# Mutating a minibinder against a bacterial methyltransferase

The target is a bacterial methylated-DNA--[protein]-cysteine S-methyltransferase.

Target sequence: MKKYPPFYQKAWKACMTIPPGQTRSYKWLAARAGNPKAARAAAIAMKNNPFAPLVPCHRVIRSDGSLGGYSGPGGIKRKMRLLRKESQRKKSNQ

Starting binder: PSEFDRNLEDLKRSLRKVLRASARGEDISELVEEAREAVVRLLKTLKEPPENIEKLKKYLDFIIENIGEISEKDLKVIKANFLSYIEMLEEEQ

Here is the predicted structure of the unmutated complex.
């Protein structure tokens, strides 16, 4: 982990706090990681996530609600499936 | 109870011990190793490939290296995310 810029590690730590069934924007992630103007760097940090989906980069989406990309196995289709599954689990976990 | 259910309960118990000791400022070295072993047993029960077992071990190392900077509230979310991931692996069987 010390091989990566400190900002990436801060972005991963922030990402880990997103609960299942919720999403956050790259802008939110950048702000939480300590640089609110660094949304592109936050997106790159998500591409470099060595722990997907444990560090749940699939829960980070664009501010307009579009999914953007997903570097994990299965690409954008897997991101969609994970989000749908987590949303269903949160609802049934009343 | 299935072997998965027993190993999952072992993992949950191990994680509770780590979080409790961490909150008390106690030495967590032995408890972390116990949790690591519980993760390995559970993933072998799920027949996960060795590379995924290593990834989860490194993920635990990342959490432990940063545990002093993570609030108790955030650790509970991290634990919930971890257990949710384990459940998804089991469902994909």
């Amino acid at each position: 982990m010390k091989k990566y810029p400190p900002f990436y590690q801060k972005a991963w730590k922030a990402c880990m706090t997103i609960p299942p069934g919720q999403t956050r924007s790259y802008k939110w992630l950048a702000a939480r990681a300590g640089n609110p103007k660094a949304a592109r760097a936050a997106a790159i940090a998500m591409k470099n996530n060595p722990f997907a989906p444990l560090v749940p980069c699939h829960r980070v989406i664009r501010s307009d609600g579009s999914l953007g990309g997903y570097s994990g196995p299965g690409g954008i289709k897997r991101k969609m499936r994970l989000l749908r599954k987590e949303s269903q689990r949160k609802k049934s976990n009343q | 109870p299935s072997e998965f259910d027993r190993n999952l309960e072992d993992l949950k118990r191990s994680l509770r011990k780590v979080l409790r000791a961490s909150a008390r400022g106690e030495d967590i070295s032995e408890l972390v190793e116990e949790a690591r072993e519980a993760v390995v047993r559970l993933l072998k029960t799920l027949k996960e490939p060795p590379e995924n077992i290593e990834k989860l071990k490194k993920y635990l190392d990342f959490i432990i290296e940063n545990i002093g900077e993570i609030s108790e509230k955030d650790l509970k979310v991290i634990k919930a995310n971890f257990l949710s991931y384990i459940e998804m692996l089991e469902e994909e069987q």

Every structure and outcome here reflects a model's prediction of the interface, and none was measured in a lab.

## E91Q

The binder's E91, in helix 4, formed salt bridges with the target's K85 and R89. With glutamine there, computed binding was about the same. Q91 only grazed R89, suggesting that those charge pairs contributed little.

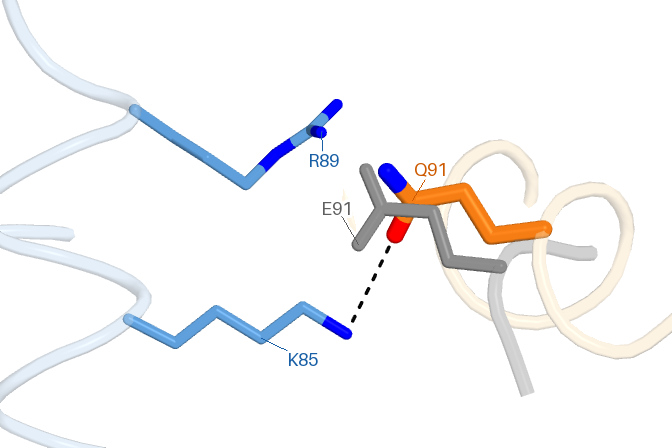
E91Q near the target's K85 and R89, with the old side chain gray, the new one orange and target residues blue. In every panel, a dashed line is a polar contact in that particular model; the text follows the consensus of the predictions, so the two can differ.

## E91N

Asparagine, a shorter amide, replaced the same salt-bridging glutamate. The change was predicted to be tolerated, although N91 made no lasting contact with the target. The starting design remained the current lead.

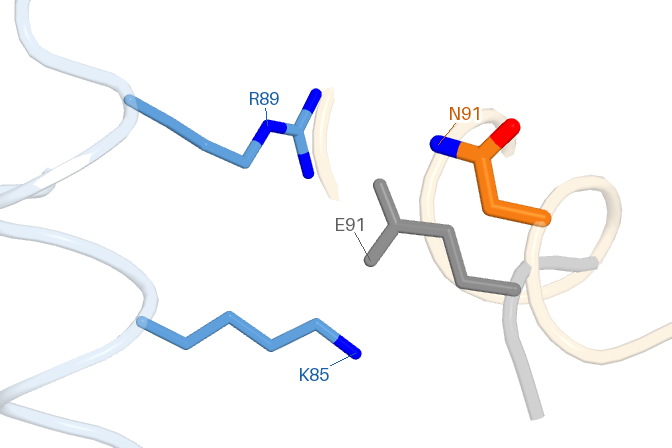
E91N beside the target's K85 and R89.

## K55A+F62L+Y85D

In binder helix 3, K55 hydrogen-bonded to the backbone of target A52, and F62 lay against target M1, K13, M16 and F51. Helix 4's Y85 covered target P53 and L54. This mutant was expected to be a far weaker binder. It could not be placed reliably, perhaps because it gave up two aromatic rings and brought charge to a nonpolar patch.

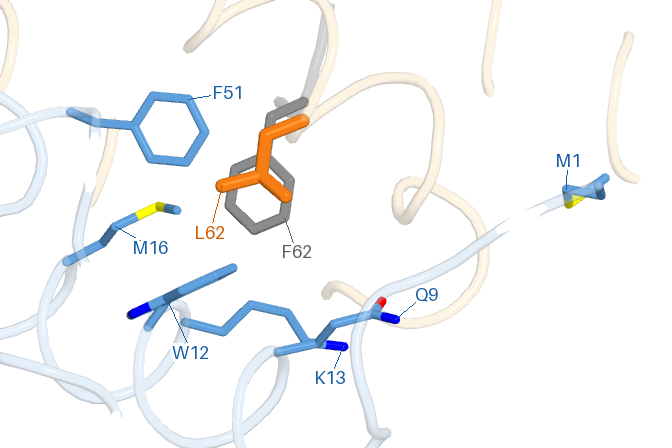
F62L among target residues including K13, M16 and F51.

## I63L+N66S+M88D

The binder's I63 touched target M16, N66 hydrogen-bonded to target K13, and M88 brushed target K85. Computed binding went up, and this mutant became the current lead. L63 only skimmed M16, S66 kept the hydrogen bond, and D88 formed salt bridges with target K85 and R89. An acid beside two basic residues is a plausible explanation, though no mutation was tested alone.

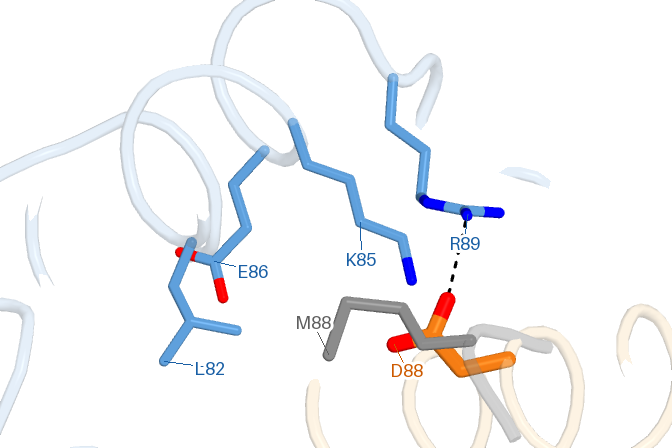
M88D near the target's K85 and R89.

## Y59A+L63Y+L83E

The binder's Y59 spanned target M16, F51, L54 and V55, while L63 grazed M16 and L83 made no consistent contact. Together, the mutations were predicted to destabilize the complex severely. A59 retained only F51 and L54, Y63 met L54, E83 stayed clear, and binder F62 lost target Q9. Removing tyrosine's broad surface probably contributed.

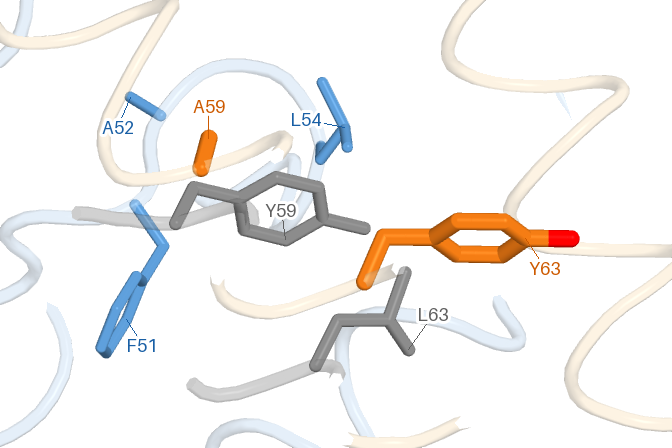
Y59A+L63Y by target F51, A52 and L54, with the old binder laid onto the new pose.

## F62M+S66E+L83H

In the current lead, F62 nestled among target M1, Q9, W12, K13, M16 and F51. Binder S66 hydrogen-bonded to K13, and L83 sat off the interface. Computed binding fell sharply, and no dependable arrangement emerged. Flexible methionine may be a poor substitute for a flat ring, but the other mutations could share the blame.

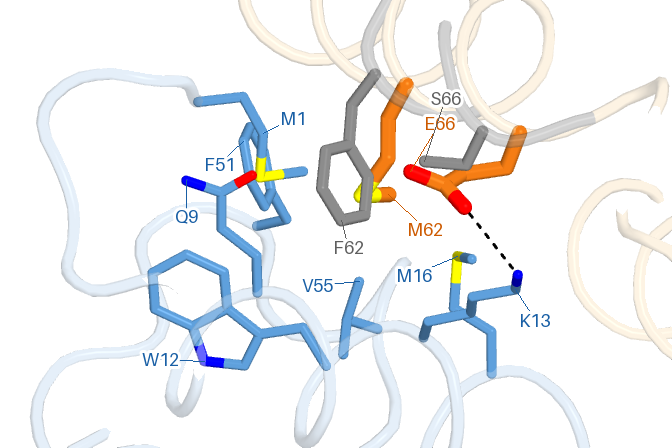
F62M+S66E near target W12, K13, M16 and F51.

## F62Y+L63W+E65G

Alongside the binder's F62 in its pocket, L63 and E65 lightly touched target M16 and M1, respectively. The mutant was predicted to bind much more weakly. Y62 kept only K13 and M16, neither W63 nor G65 engaged the target, and binder Y59 lost target V55. The added bulk may have fitted poorly, and glycine can loosen a helix.

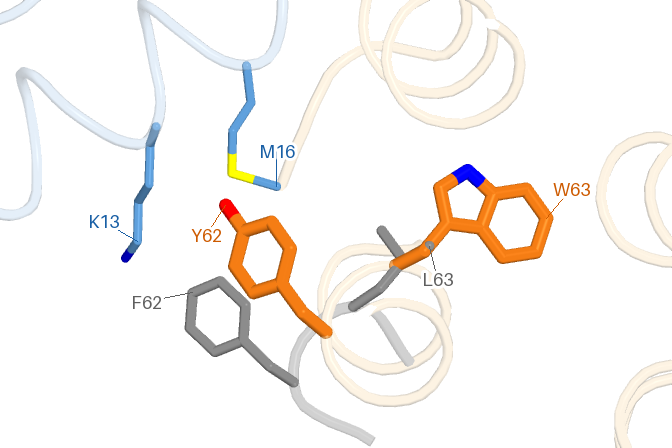
F62Y+L63W by target K13 and M16, with the old binder laid onto the new pose.

## V77A

V77, in binder helix 4, rested against target T17 and P19. Alanine was predicted to be advantageous and was carried into the current lead. A77 touched only T17, while binder K55 gained contact with target F51. Alanine suits helices better than β-branched valine does, which may have helped.

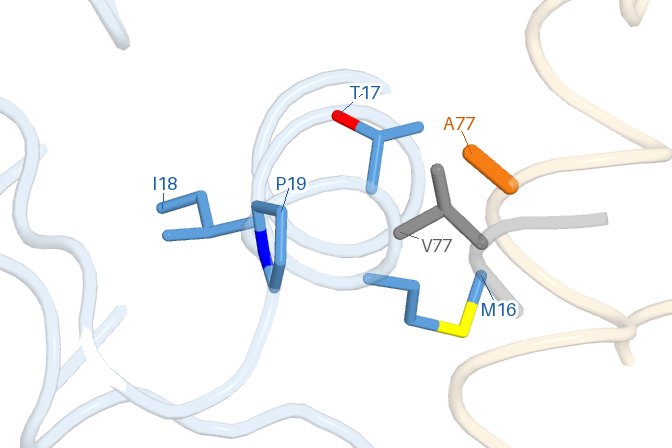
V77A beside the target's T17 and P19.

## K58E+F62G+N81K

The binder's K58 brushed target F51, F62 filled its pocket, and N81 hydrogen-bonded to the backbone of target M16 and I18. The combination was predicted to be highly damaging, leaving no trustworthy model of the complex. Glycine would empty the pocket, and lysine is unlikely to reproduce asparagine's short-range bonds.

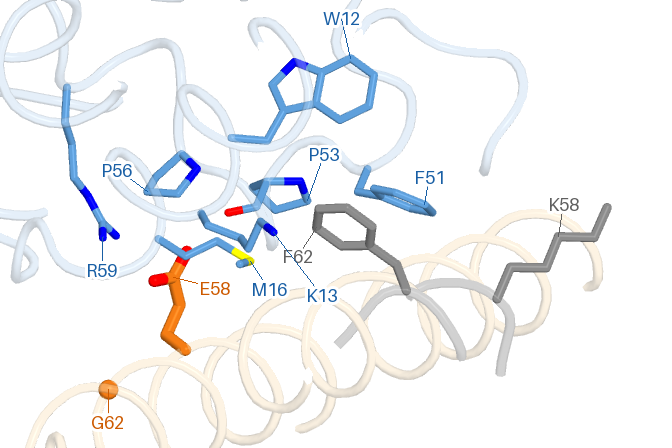
F62G and K58E near target W12, M16 and F51, with the mutant laid onto the earlier design's pose.

## K55W

Binder K55 leaned on target F51 and hydrogen-bonded to the backbone of A52. With tryptophan, computed binding went down. W55 touched target F51, A52 and L54 and bonded to the backbone of P50 instead. These contacts do not explain the drop, but a broader footprint was evidently not enough.

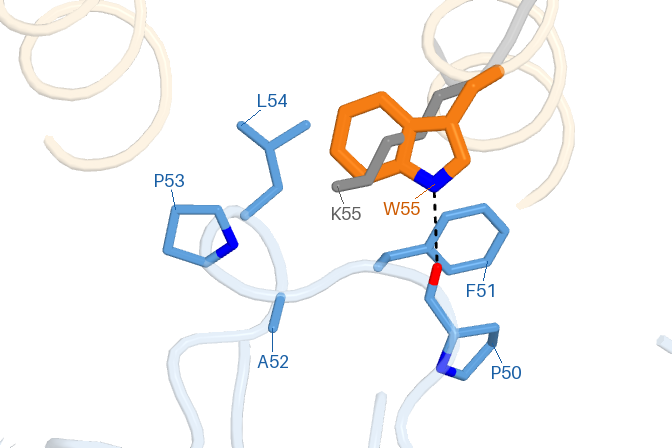
K55W along the target's P50 to L54 loop.

## Y59H+E69K+Y85R

The binder's Y59 and Y85 both touched the nonpolar target loop around L54, while E69 formed a salt bridge with target K13. This mutant was expected to be a much weaker binder. It settled into a different position: H59 touched only target M16, K69 lost the bridge, and R85 kept P53 but approached target R78. New contacts, including target P19 and P20, apparently could not offset lost packing and charge repulsion.

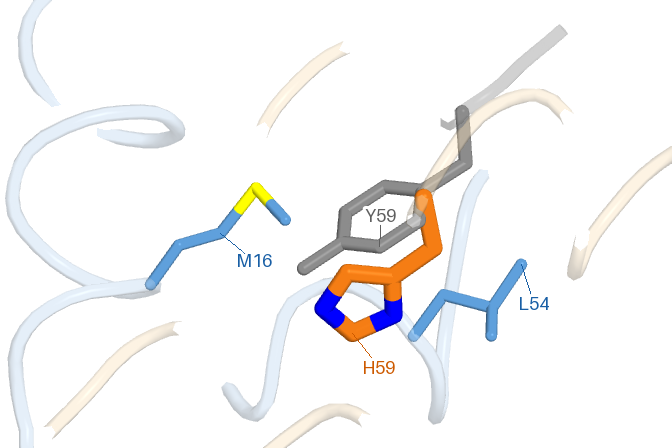
Y59H near target M16 and L54, with the old binder laid onto the new pose.

## I78M

I78, in binder helix 4, sat against target M16 and T17. Methionine was predicted to destabilize the complex greatly. M78 kept only M16. Although binder K58 gained target F51, Y59 lost it, F82 lost target L54, and S66 lost its hydrogen bond to target K13. Isoleucine's compact shape may help seat both helices.

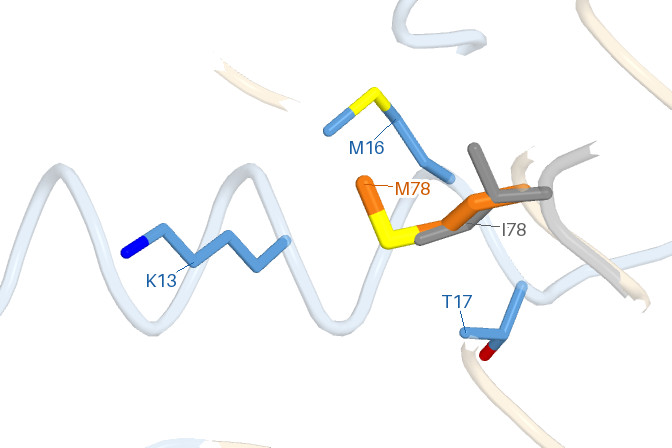
I78M near the target's K13, M16 and T17.

## D74T

Binder D74 touched target T17 and formed a salt bridge with R32. The threonine mutant was predicted to bind more weakly. T74 still met T17, but the bridge vanished and binder I78 slipped off T17. Unlike the charge at position 91, this one seemed to matter.

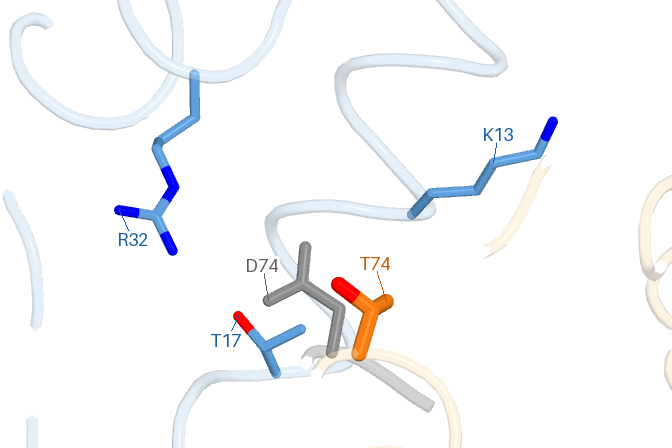
D74T beside the target's T17 and R32.

## F62V+L63W+Y85W

The binder's F62 occupied its pocket, L63 touched target M16, and Y85 covered target P53 and L54. Computed binding dropped steeply. W85 preserved its contacts, but V62 reached only M16 and W63 made none that held. Neighboring contacts with target K13, F51 and L54 also disappeared, possibly because valine left the pocket underfilled.

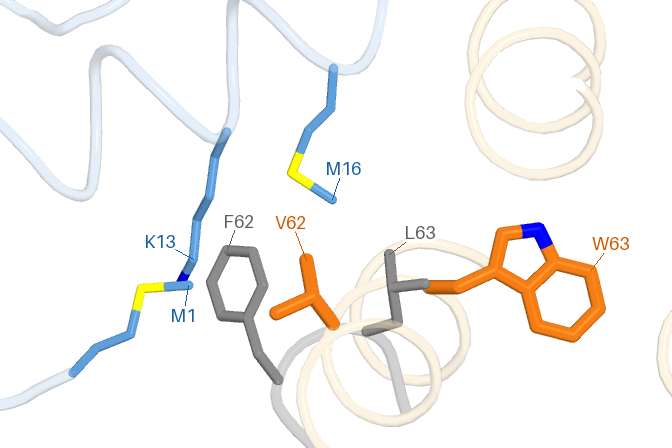
F62V+L63W near target M1, K13 and M16, with the old binder laid onto the new pose.

## Y59V+F62Q+N81I

Binder Y59 and F62 shared target M16 and F51, while N81 bonded to the target backbone. Replacing all three was predicted to be very damaging, and the binder's placement became uncertain. The likely costs were two missing rings and an isoleucine side chain unable to hydrogen-bond.

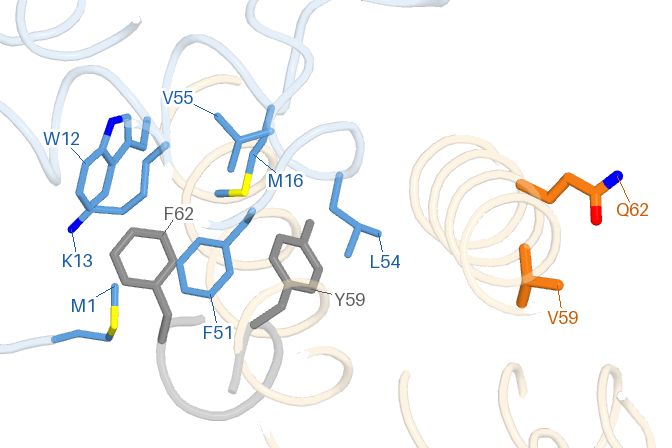
F62Q and Y59V near target M16, F51 and L54, with the mutant laid onto the earlier design's pose.

## P49S+Y59F+K76E

Neither the binder's loop residue P49 nor helix 4's K76 consistently touched the target, whereas Y59 met target M16, F51, L54 and V55. The mutant was expected to be a weaker binder. F59 kept those partners and the other two positions stayed clear, but binder S66 lost its bond to target K13. The cause cannot be pinned on the missing hydroxyl.

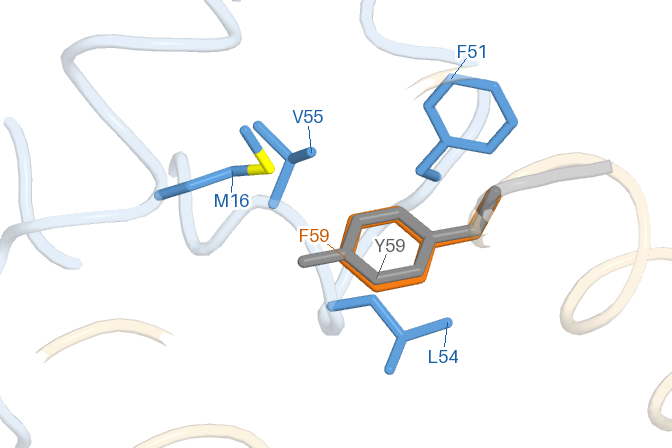
Y59F against target M16, F51, L54 and V55.

## F62L

Here binder F62, which contacted target Q9, W12, K13, M16 and F51, was changed alone. Computed binding went down. L62 retained only Q9 and F51, suggesting that the pocket needs the ring's breadth as well as its nonpolar character.

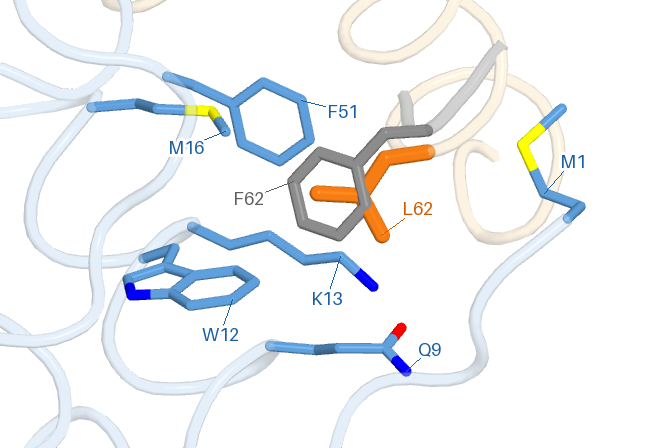
F62L near target Q9, W12, K13, M16 and F51.

## F62D

Aspartate replaced the binder's phenylalanine in the same pocket. This was predicted to destabilize the complex severely. D62 merely skimmed target M1 and K13, and binder S66 no longer nestled against K13. A short, charged side chain probably suits these nonpolar walls poorly, even with a lysine nearby.

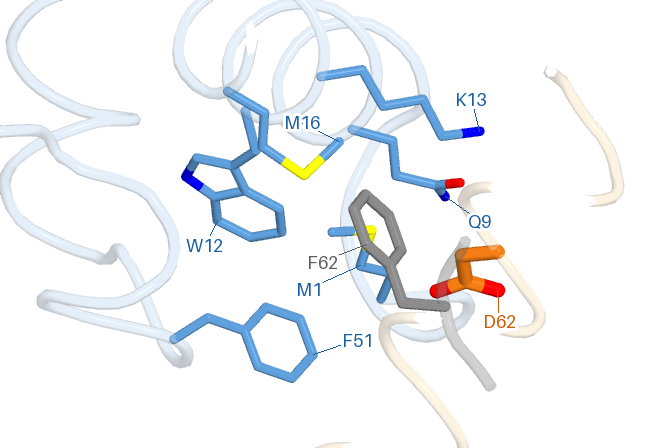
F62D near target M1, K13, M16 and F51.

## L56I+A77L+D88E

The binder's L56 touched target L54, A77 touched target T17, and D88 formed a salt bridge with target R89. The mutant was predicted to bind more tightly and became the current lead. I56 and L77 kept the same partners, while E88 only brushed target K85 and R89. The contacts leave the gain unexplained, though leucine, like alanine, favors helices more than the original valine did.

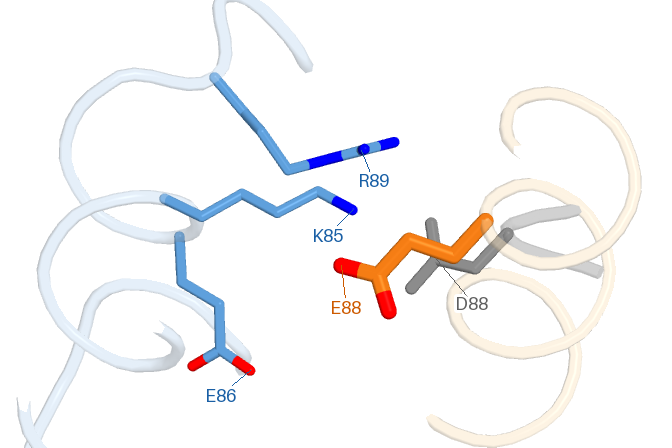
D88E near the target's K85 and R89.

## The final design

The best design overall carried L56I+I63L+N66S+V77L+M88E relative to the start. It was expected to be a much stronger binder, with a confidently modelled interface.

Final binder: PSEFDRNLEDLKRSLRKVLRASARGEDISELVEEAREAVVRLLKTLKEPPENIEKIKKYLDFLIESIGEISEKDLKLIKANFLSYIEELEEEQ

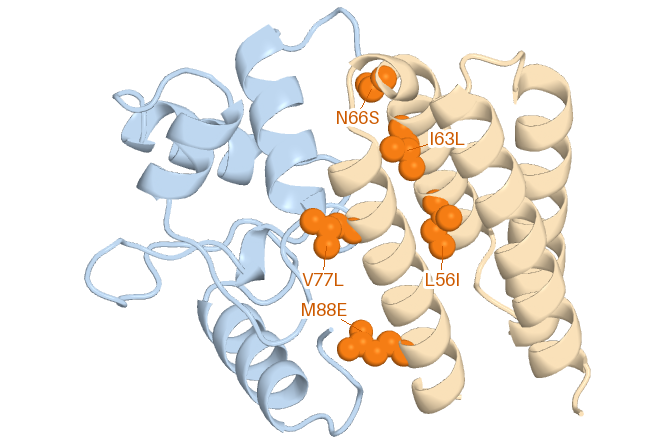
The final complex, with the target pale blue, the binder pale orange and the side chains that differ from the start as orange spheres.

## What this target wants from a binder

The predictions favor phenylalanine at binder position 62, against target Q9, W12, K13, M16 and F51, and isoleucine at 78, against target M16 and T17. Single mutations support both. They also support an acid at binder 74, facing target R32, and lysine over tryptophan at 55.

Evidence from combined mutations favors keeping binder Y59 and Y85 on the target loop around L54, N81 bonded to the target backbone, and E69 paired with target K13. Helix-friendly alanine or leucine suited binder position 77. An acid at 88 appeared in two improved designs, while the one at 91 was dispensable.

The predictions argue against smaller or charged residues in place of F62, methionine at 78, and positive charges facing the target's basic residues.